Designing a nanobody against a Bacteroidales DUF4279 protein

A tyrosine on a helix marks this site on the DUF4279 domain-containing protein from Bacteroidales. Around it lie hydrophobic side chains, and nearby runs a strand rich in glutamate. All structures and outcomes here are computed, and none has been checked by experiment.

The target sequence is: MKKYIYNLQISCSAEEQLDEVSKLLRIEPTKRIGNIWCLEVEETESDEYFDFVDYFLSILEGKFALLELIGVAKSDINIWFLYQYEGQCNIEFSANDLKLLGTSGVRLCISCWPSG

The starting nanobody, numbered sequentially along its chain, is: QVQLVETGGGLVQAGGSLRLSCAASGRAISSLAVAWFRQAPGTEREFVALIFGKSATIYADSVKGRFVISRDNDKNMAYLQMNSLKSEDTAIYYCGAVEKLPSTIAFSVEGYDYWGQGTQVTVSS

Computed backbone of the complex, before any changes:
């Protein structure tokens, strides 16, 4: 069974920053992991995974300076791709997504493991 | 141009299950982002679950692990399977849809152009 989890994670130094991030992004986190603000997207039935790079970067667009003002540096922001694979672990990124990531300065993190 | 009709609400005992349906017409449901919202008396309408793209889903923390959103493109239907129901799940449930989902307002009613009439879910203790 293939399982895809995509997270936008913002590491905050205090609970007050979590609320400030929510206000600034106008999005409530779908979970909090200690002081990590997390927006989680799940997918289990697709032959093609969701374009999470474009989606998460669009949420952050125009917000980096404001995030800095509340104490959130780009180094505190991570995009996670969590992939439970079957057979081969094949991961592809479009040239456009790689350009968006490079321009943004946001870290992409990948964790993958076999289903069986 | 898009019409949505919710069905499947009713009275159910705590711990029970219920499946809500949202029938779409006027547009293929595969081309829509579809969300469920709910409103309890004295509260604002709150986000419950969203399905968008091919199969990407987002759940409110309060329902994660208990509710499952899905679409059936052949029947042009969206569903909300509600398990392990609690009294705090009592609300009018609304199906909302939009062709292109703005990322910053996906969790508020302003992000959706089309709405159903709502269906009442009542969870008794």
């Amino acid at each position: 069974m293939k399982k895809y989890i995509y997270n936008l994670q913002i590491s905050c130094s205090a609970e007050e920053q979590l609320d400030e991030v929510s206000k600034l992004l106008r999005i409530e986190p779908t979970k909090r992991i200690g002081n990590i603000w997390c927006l989680e997207v799940e997918e289990t039935e697709s032959d093609e995974y969701f374009d999470f790079v474009d989606y998460f970067l669009s949420i952050l667009e125009g917000k980096f300076a404001l995030l800095e003002l509340i104490g959130v540096a780009k180094s505190d922001i991570n995009i996670w791709f969590l992939y439970q694979y079957e057979g081969q672990c094949n991961i592809e990124f479009s040239a456009n997504d790689l350009k968006l990531l490079g321009t943004s300065g946001v870290r992409l993190c990948i964790s993958c493991w076999p289903s069986g | 141009q898009v019409q949505l009709v919710e069905t499947g609400g009713g009275l159910v005992q705590a711990g029970g299950s219920l499946r809500l349906s949202c029938a779409a017409s006027g547009r293929a449901i595969s081309s829509l982002a579809v969300a469920w919202f709910r409103q309890a008396p004295g509260t604002e309408r709150e986000f419950v679950a969203l399905i968008f793209g091919k199969s990407a889903t987002i759940y409110a923390d309060s329902v994660k692990g208990r509710f499952v959103i899905s679409r059936d493109n052949d029947k042009n239907m969206a569903y909300l399977q509600m398990n392990s129901l609690k009294s705090e799940d009592t609300a009018i449930y609304y199906c909302g849809a939009v062709e292109k989902l703005p990322s910053t307002i996906a969790f508020s009613v302003e992000g959706y152009d089309y709405w159903g009439q709502g269906t009442q879910v009542t969870v008794s203790s």

At the outset, the binder's CDR2 lays Phe52 against target Val41, Phe50 and the helical Tyr55, Ala56 against Phe50, and Ile58 against Leu39 and Val41. Binder Ser55 and Thr57 hydrogen-bond to the strand at Glu43 and Glu42, and framework Lys64 pairs with target Glu40. From CDR3, Ser103 meets the target helix, while Phe107 rests on target Ile27 and Leu39. Each step makes its swaps on the best design so far, called the reference, and is judged against it.

Step 1 is Y59R in CDR2, where the tyrosine only grazes target Thr30. The design ranks far better and becomes the reference. Arg59 forms a salt bridge with target Glu42, so the gain probably comes from trading an underused ring for a long, positive side chain that complements the acidic strand.

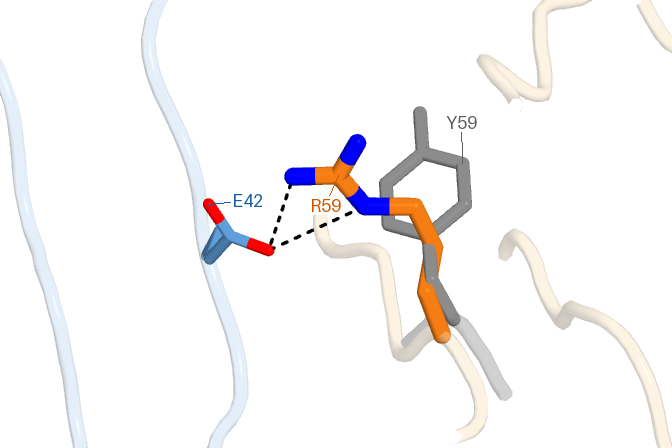
Y59R beside target Glu42, with the old side chain in gray, the new one in orange and the target in blue. The close-ups each come from a single predicted structure, whose polar contacts are dashed; the text goes by what most predictions agree on, which may be fewer bonds.

Step 2, T104G, replaces a CDR3 threonine that leans on target Ile59. The modelled interaction gets weaker, and Thr104 stays. Glycine merely brushes target Leu25, Arg26 and Ile27. Binder Lys54 gains a salt bridge to target Glu48, but this apparently cannot offset the lost packing or a more flexible loop.

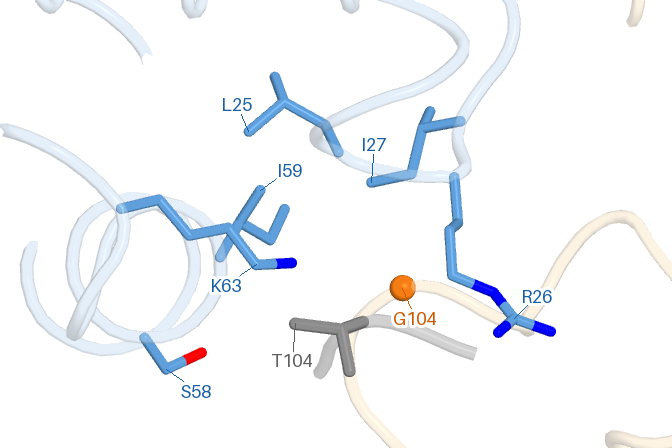
T104G with target Leu25, Arg26, Ile27 and Ile59.

Step 3 combines S103W/F107Q in CDR3. The serine hydrogen-bonds to target Ser58, and the phenylalanine covers target Ile27 and Leu39. The calculation strongly disfavors the pair, which is dropped. Trp103 lies against target Phe50 and Tyr55, and Gln107 bonds to the backbone of target Glu28. Bulk beside the helix, lost hydrophobic cover or both could be responsible.

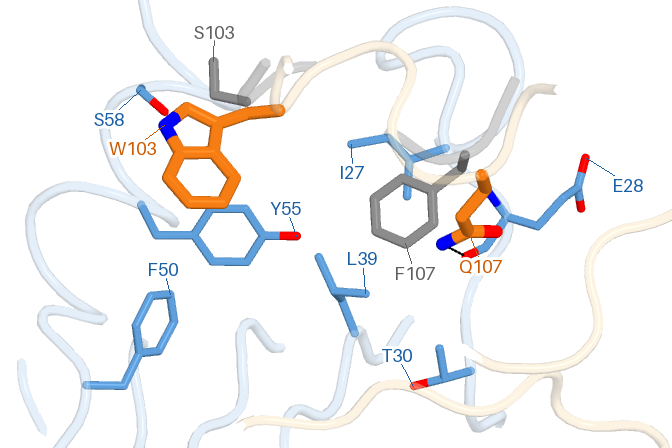
S103W/F107Q among target Ile27, Glu28, Leu39, Phe50, Tyr55 and Ser58.

In step 4, S55R/I58V changes the CDR2 serine bonded to target Glu43 and the isoleucine seated on target Thr30, Leu39 and Val41. The result ranks far worse, leaving the reference unchanged. The binder cannot be placed reliably, so its new contacts are unknown. Arginine might seem suited to an acidic surface, but its effect cannot be separated from that of shortening the isoleucine.

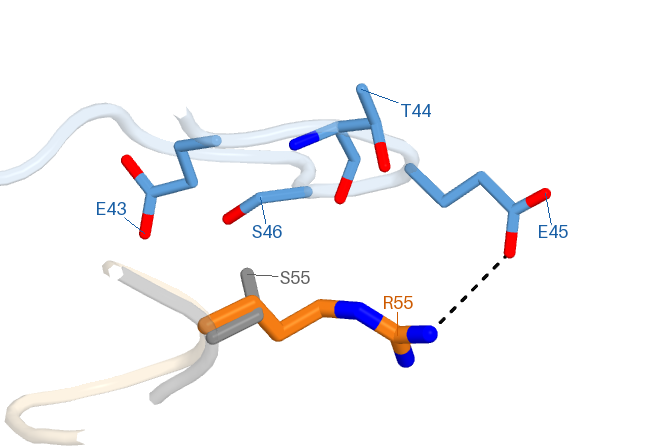
The S55R swap near target Glu43, Thr44, Glu45 and Ser46.

Step 5 makes A106S/F107L in CDR3. The alanine has no consistent partner, while the phenylalanine touches target Ile27 and Leu39. This pair is favored by the calculation, and both swaps enter the reference. Ser106 hydrogen-bonds to target Tyr55, and Leu107 keeps the contact with Ile27. The added bond is a plausible benefit, as is a more compact hydrophobic group, but neither swap is tested alone.

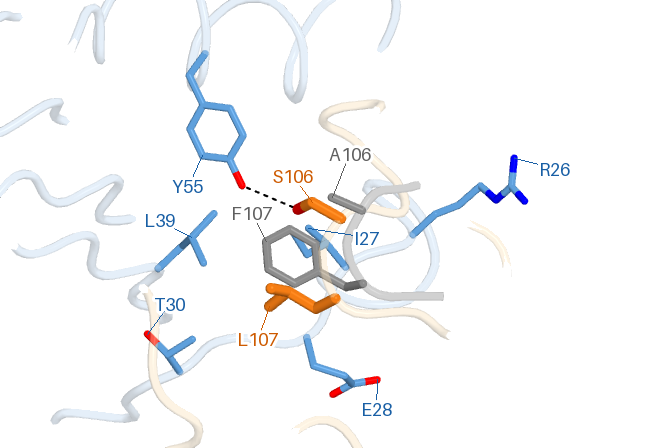
A106S/F107L with target Ile27, Leu39 and Tyr55.

Step 6, E110D, shortens a CDR3 glutamate that has no lasting contact with the target. It ranks worse, so Glu110 remains. The aspartate finds no steady partner either, and the contacts do not explain the decline.

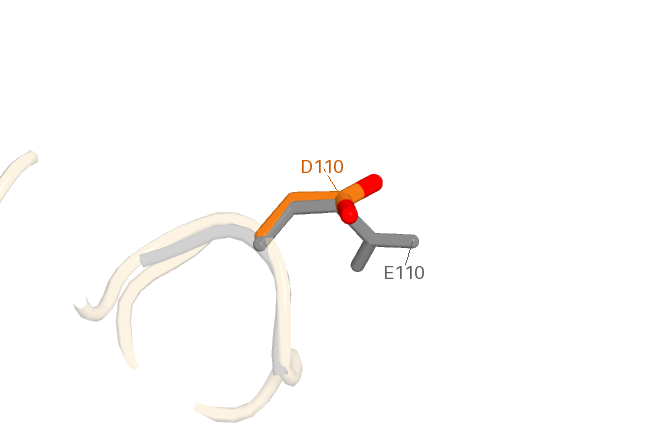
E110D, with no target residue near enough to be drawn.

Step 7 is S103A, at the CDR3 serine that touches target Tyr55 and hydrogen-bonds to Ser58. The modelled interaction gets stronger, and the alanine is carried forward. It nestles against target Tyr55 and Ile59, and binder Ser106 now also presses on Tyr55. This spot seems to suit a small nonpolar group better than a hydroxyl, perhaps because the hydrogen bond did little to repay the cost of shedding water.

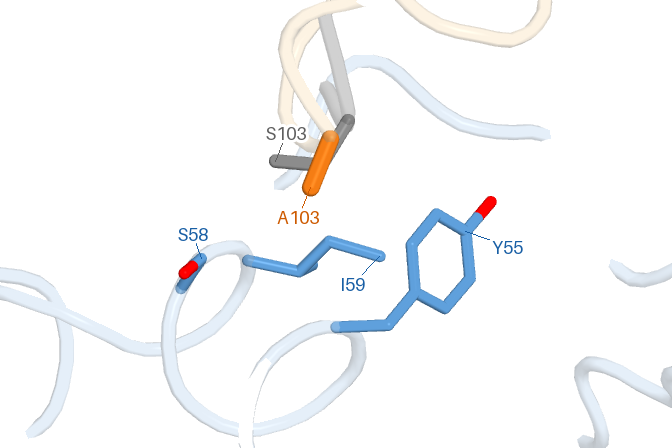
S103A next to target Tyr55, Ser58 and Ile59.

In step 8, E110L replaces the CDR3 glutamate, which in the current reference just skims target Arg26. The ranking is essentially unchanged, and the swap is not adopted. Leucine makes no stable contact, which suggests that the position lies at the margin of the interface and does not need its charge.

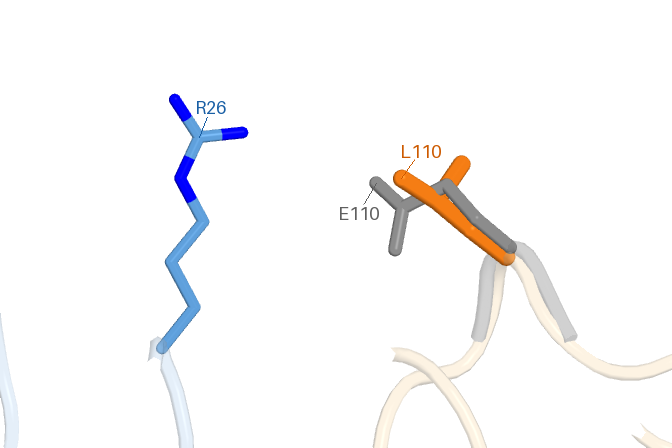
E110L and target Arg26.

Step 9, L107Y, exchanges the CDR3 leucine resting on target Ile27. The design ranks far worse, and leucine is retained. Tyr107 touches target Ile27 and Glu28 and bonds to the Glu28 backbone, but binder Ile58 loses its hold on target Thr30, Leu39 and Tyr55. The longer, polar-tipped ring may win its local contacts at the price of unseating CDR2.

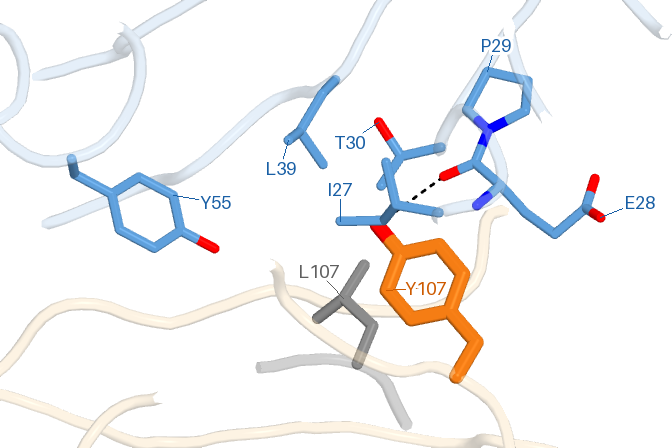
L107Y among target Ile27, Glu28, Thr30, Leu39 and Tyr55.

Step 10 puts A103M at the CDR3 alanine lying against target Tyr55 and Ile59. The modelled interaction becomes much weaker, so Ala103 stays. Methionine contacts target Tyr55 and Ser58. Binder Ser55 gains packing on target Glu43, while binder Ser106 loses its packing on Tyr55. Room beside the helix appears limited, which also fits the earlier tryptophan design.

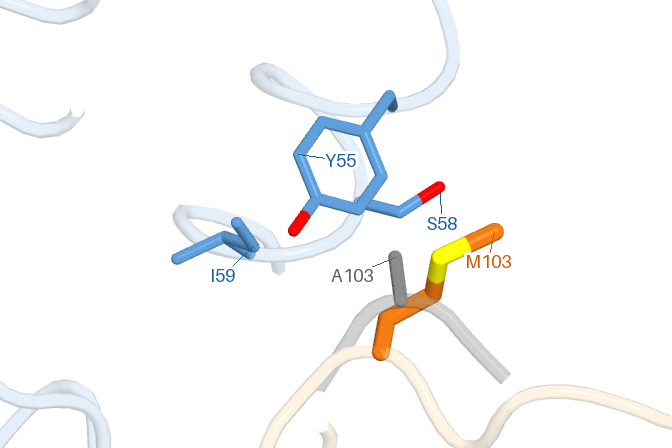
A103M beside target Tyr55, Ser58 and Ile59.

Step 11 is F52P/L107Y. The CDR2 phenylalanine sits among target Val41, Phe50 and Tyr55, and the CDR3 leucine meets target Ile27. The calculation heavily disfavors the combination, and it is discarded. No dependable arrangement of the complex emerges. Proline removes an aromatic ring and constrains the backbone, but since L107Y is costly alone, the proline's share is unknown.

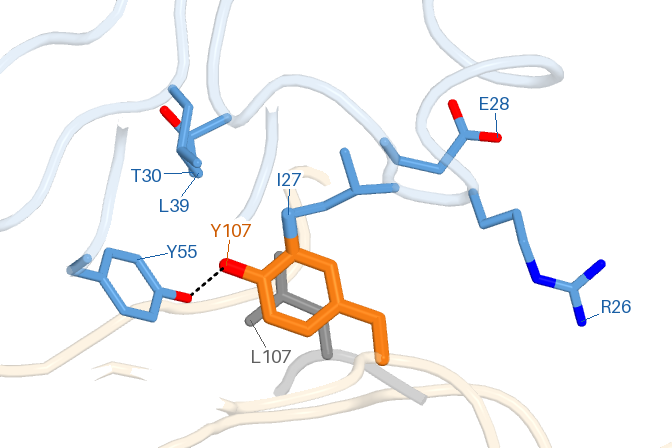
The L107Y swap with target Arg26, Ile27, Glu28 and Leu39.

Step 12, F52Y, adds only a hydroxyl to the CDR2 ring that contacts target Val41, Phe50 and Tyr55. It ranks far worse, and Phe52 is kept. The binder's placement becomes too uncertain for contacts to be read. A reasonable inference is that this hydrophobic cluster offers the hydroxyl neither space nor a bonding partner.

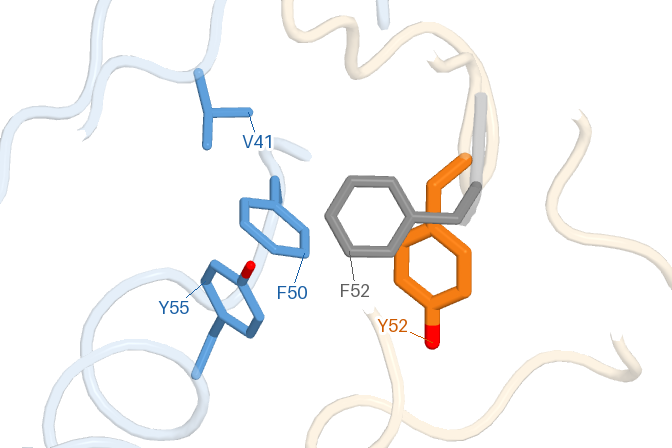
F52Y with target Val41, Phe50 and Tyr55.

In step 13, R59Y/I105R replaces the CDR2 arginine paired with target Glu42 and a CDR3 isoleucine with no regular contact. The modelled interaction weakens, and the reference stands. Tyr59 only grazes target Thr30 and Glu42, Arg105 comes close to target Arg26, and binder Ile58 slips off Thr30. Given step 1, the missing salt bridge probably matters, and repulsion between the arginines may add to the cost.

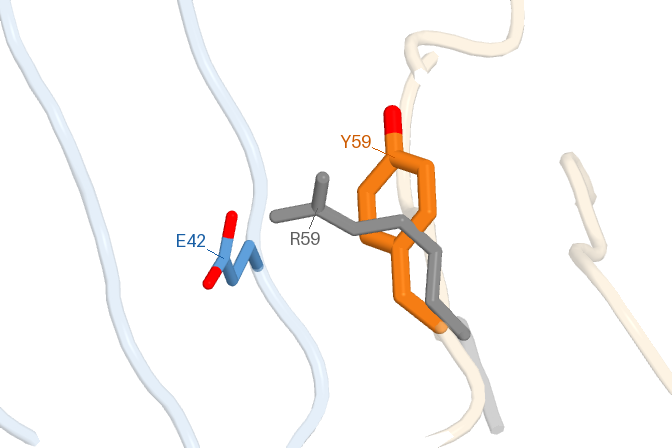
The R59Y swap beside target Glu42.

Step 14, S55W/S106F, changes two serines. The one in CDR2 hydrogen-bonds to target Glu43 and the Thr44 backbone, and the one in CDR3 bonds to and touches target Tyr55. The design ranks far worse and is set aside. Trp55 lies on target Glu45 and Ser46, Phe106 on target Ile27, Leu39 and Tyr55, and binder Asp61 gains a backbone bond to target Thr30. However, binder Ile58 and Ala103 both leave Tyr55. The large rings probably sacrifice hydrogen bonds and disturb their neighbors, though their separate effects are unresolved.

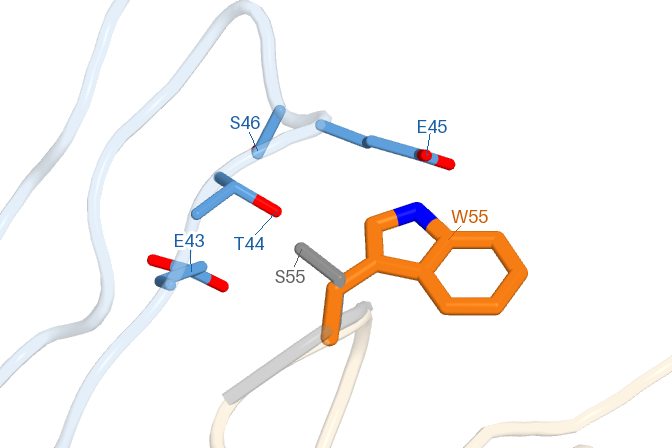
The S55W swap near target Glu43, Thr44, Glu45 and Ser46.

Step 15 makes S108F, at a CDR3 serine in faint contact with target Arg26. The swap is strongly disfavored by the calculation and is not kept. Phe108 settles on target Arg26 and Ile27, while binder Ser106 stops packing against target Tyr55. Accommodating the ring may shift the loop from its seat by the helix.

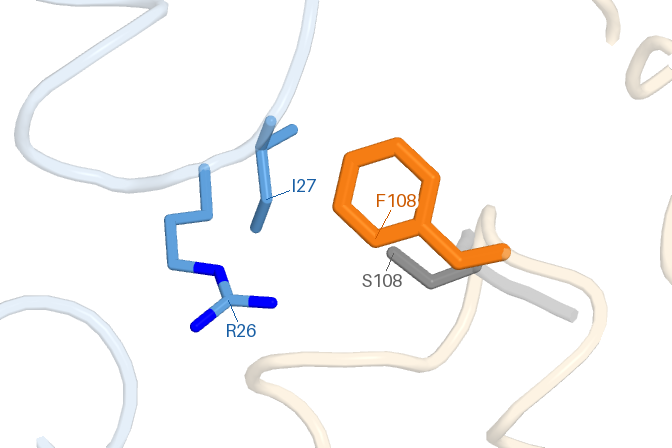
S108F with target Arg26 and Ile27.

Step 16, K54G, removes the CDR2 lysine that now forms a salt bridge with target Glu48. The design ranks worse, so Lys54 remains. Glycine scarcely reaches target Ser46. Losing the charge pair is the likely cause, possibly along with a looser backbone.

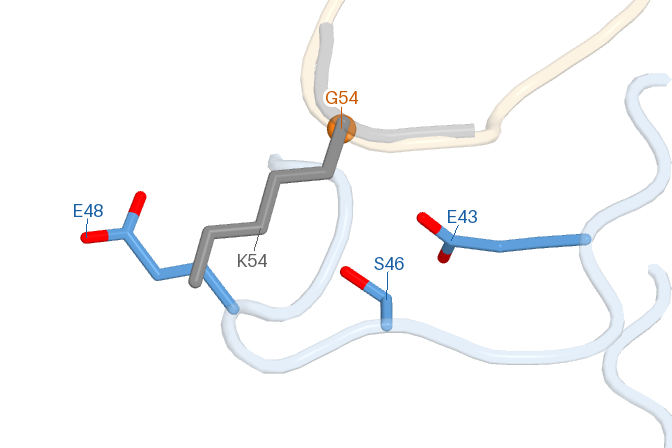
K54G near target Glu43, Ser46 and Glu48.

Step 17 brings F52I/I58Q to CDR2. The phenylalanine contacts target Val41, Phe50 and Tyr55, and the isoleucine spans target Thr30, Leu39, Val41 and Tyr55. The modelled interaction gets far weaker, and neither swap is retained. The prediction settles on no trustworthy binding geometry. Removing a ring and adding a polar amide together presumably spoils the match to the hydrophobic patch.

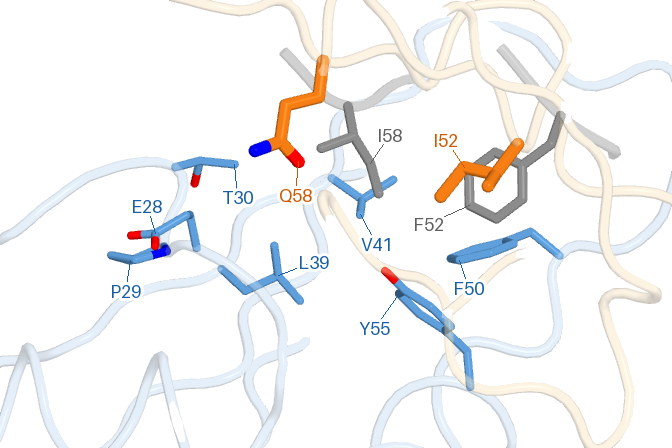
F52I/I58Q among target Thr30, Leu39, Val41, Phe50 and Tyr55.

Step 18 is S55V, at the CDR2 serine bonded to target Glu43 and the Thr44 backbone. The calculation disfavors it, and serine stays. Valine rests against Glu43 without those hydrogen bonds. This single swap suggests that the small hydroxyl is useful here, consistent with the arginine and tryptophan designs.

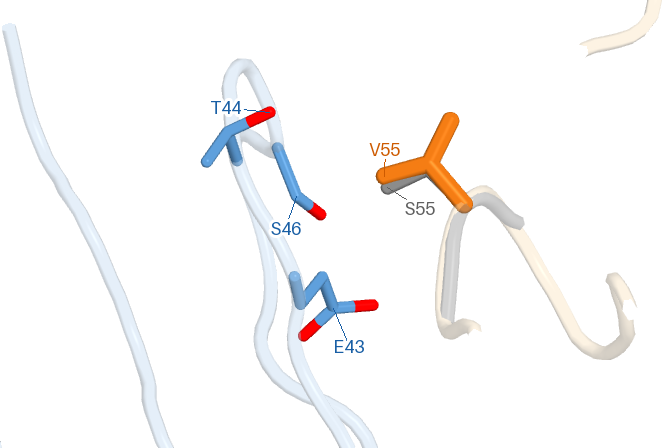
S55V beside target Glu43, Thr44 and Ser46.

The best design overall is the reference from step 7, carrying Y59R/S103A/A106S/F107L. It ranks far better than the start, and its interface is predicted with confidence.

Its sequence is: QVQLVETGGGLVQAGGSLRLSCAASGRAISSLAVAWFRQAPGTEREFVALIFGKSATIRADSVKGRFVISRDNDKNMAYLQMNSLKSEDTAIYYCGAVEKLPATISLSVEGYDYWGQGTQVTVSS

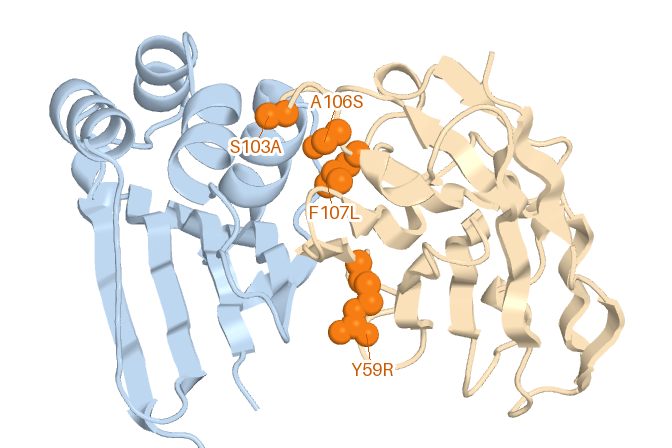
The whole final complex, with the target in pale blue, the binder in pale orange and the side chains that differ from the start as orange spheres.

The predictions favor a binder that fits closely around target Tyr55 and answers the neighboring glutamates with positive charge. In CDR2, that means Phe52 and Ile58 on the hydrophobic patch, a small hydrogen-bonding serine at 55, and Arg59 and Lys54 facing target Glu42 and Glu48. Ile58 is only ever changed alongside another residue, so its case is less direct. Binder Ala56, Thr57, Asp61 and Lys64 also make contacts, but are never varied. In CDR3, the preference is for a small nonpolar alanine at 103, threonine over glycine at 104, and the pairing of Ser106, bonded to target Tyr55, with Leu107 on target Ile27.

The calculation argues against tyrosine at binder positions 52 and 107, bulky groups at 103 and 108, and giving up the salt bridges or the hydrogen bonds of Ser55. Position 110 offers no gain from either swap tried. Larger side chains repeatedly make contacts of their own while other binder residues lose theirs on target Tyr55, and those designs rank far worse, so a new contact is best judged by what happens to the packing around it.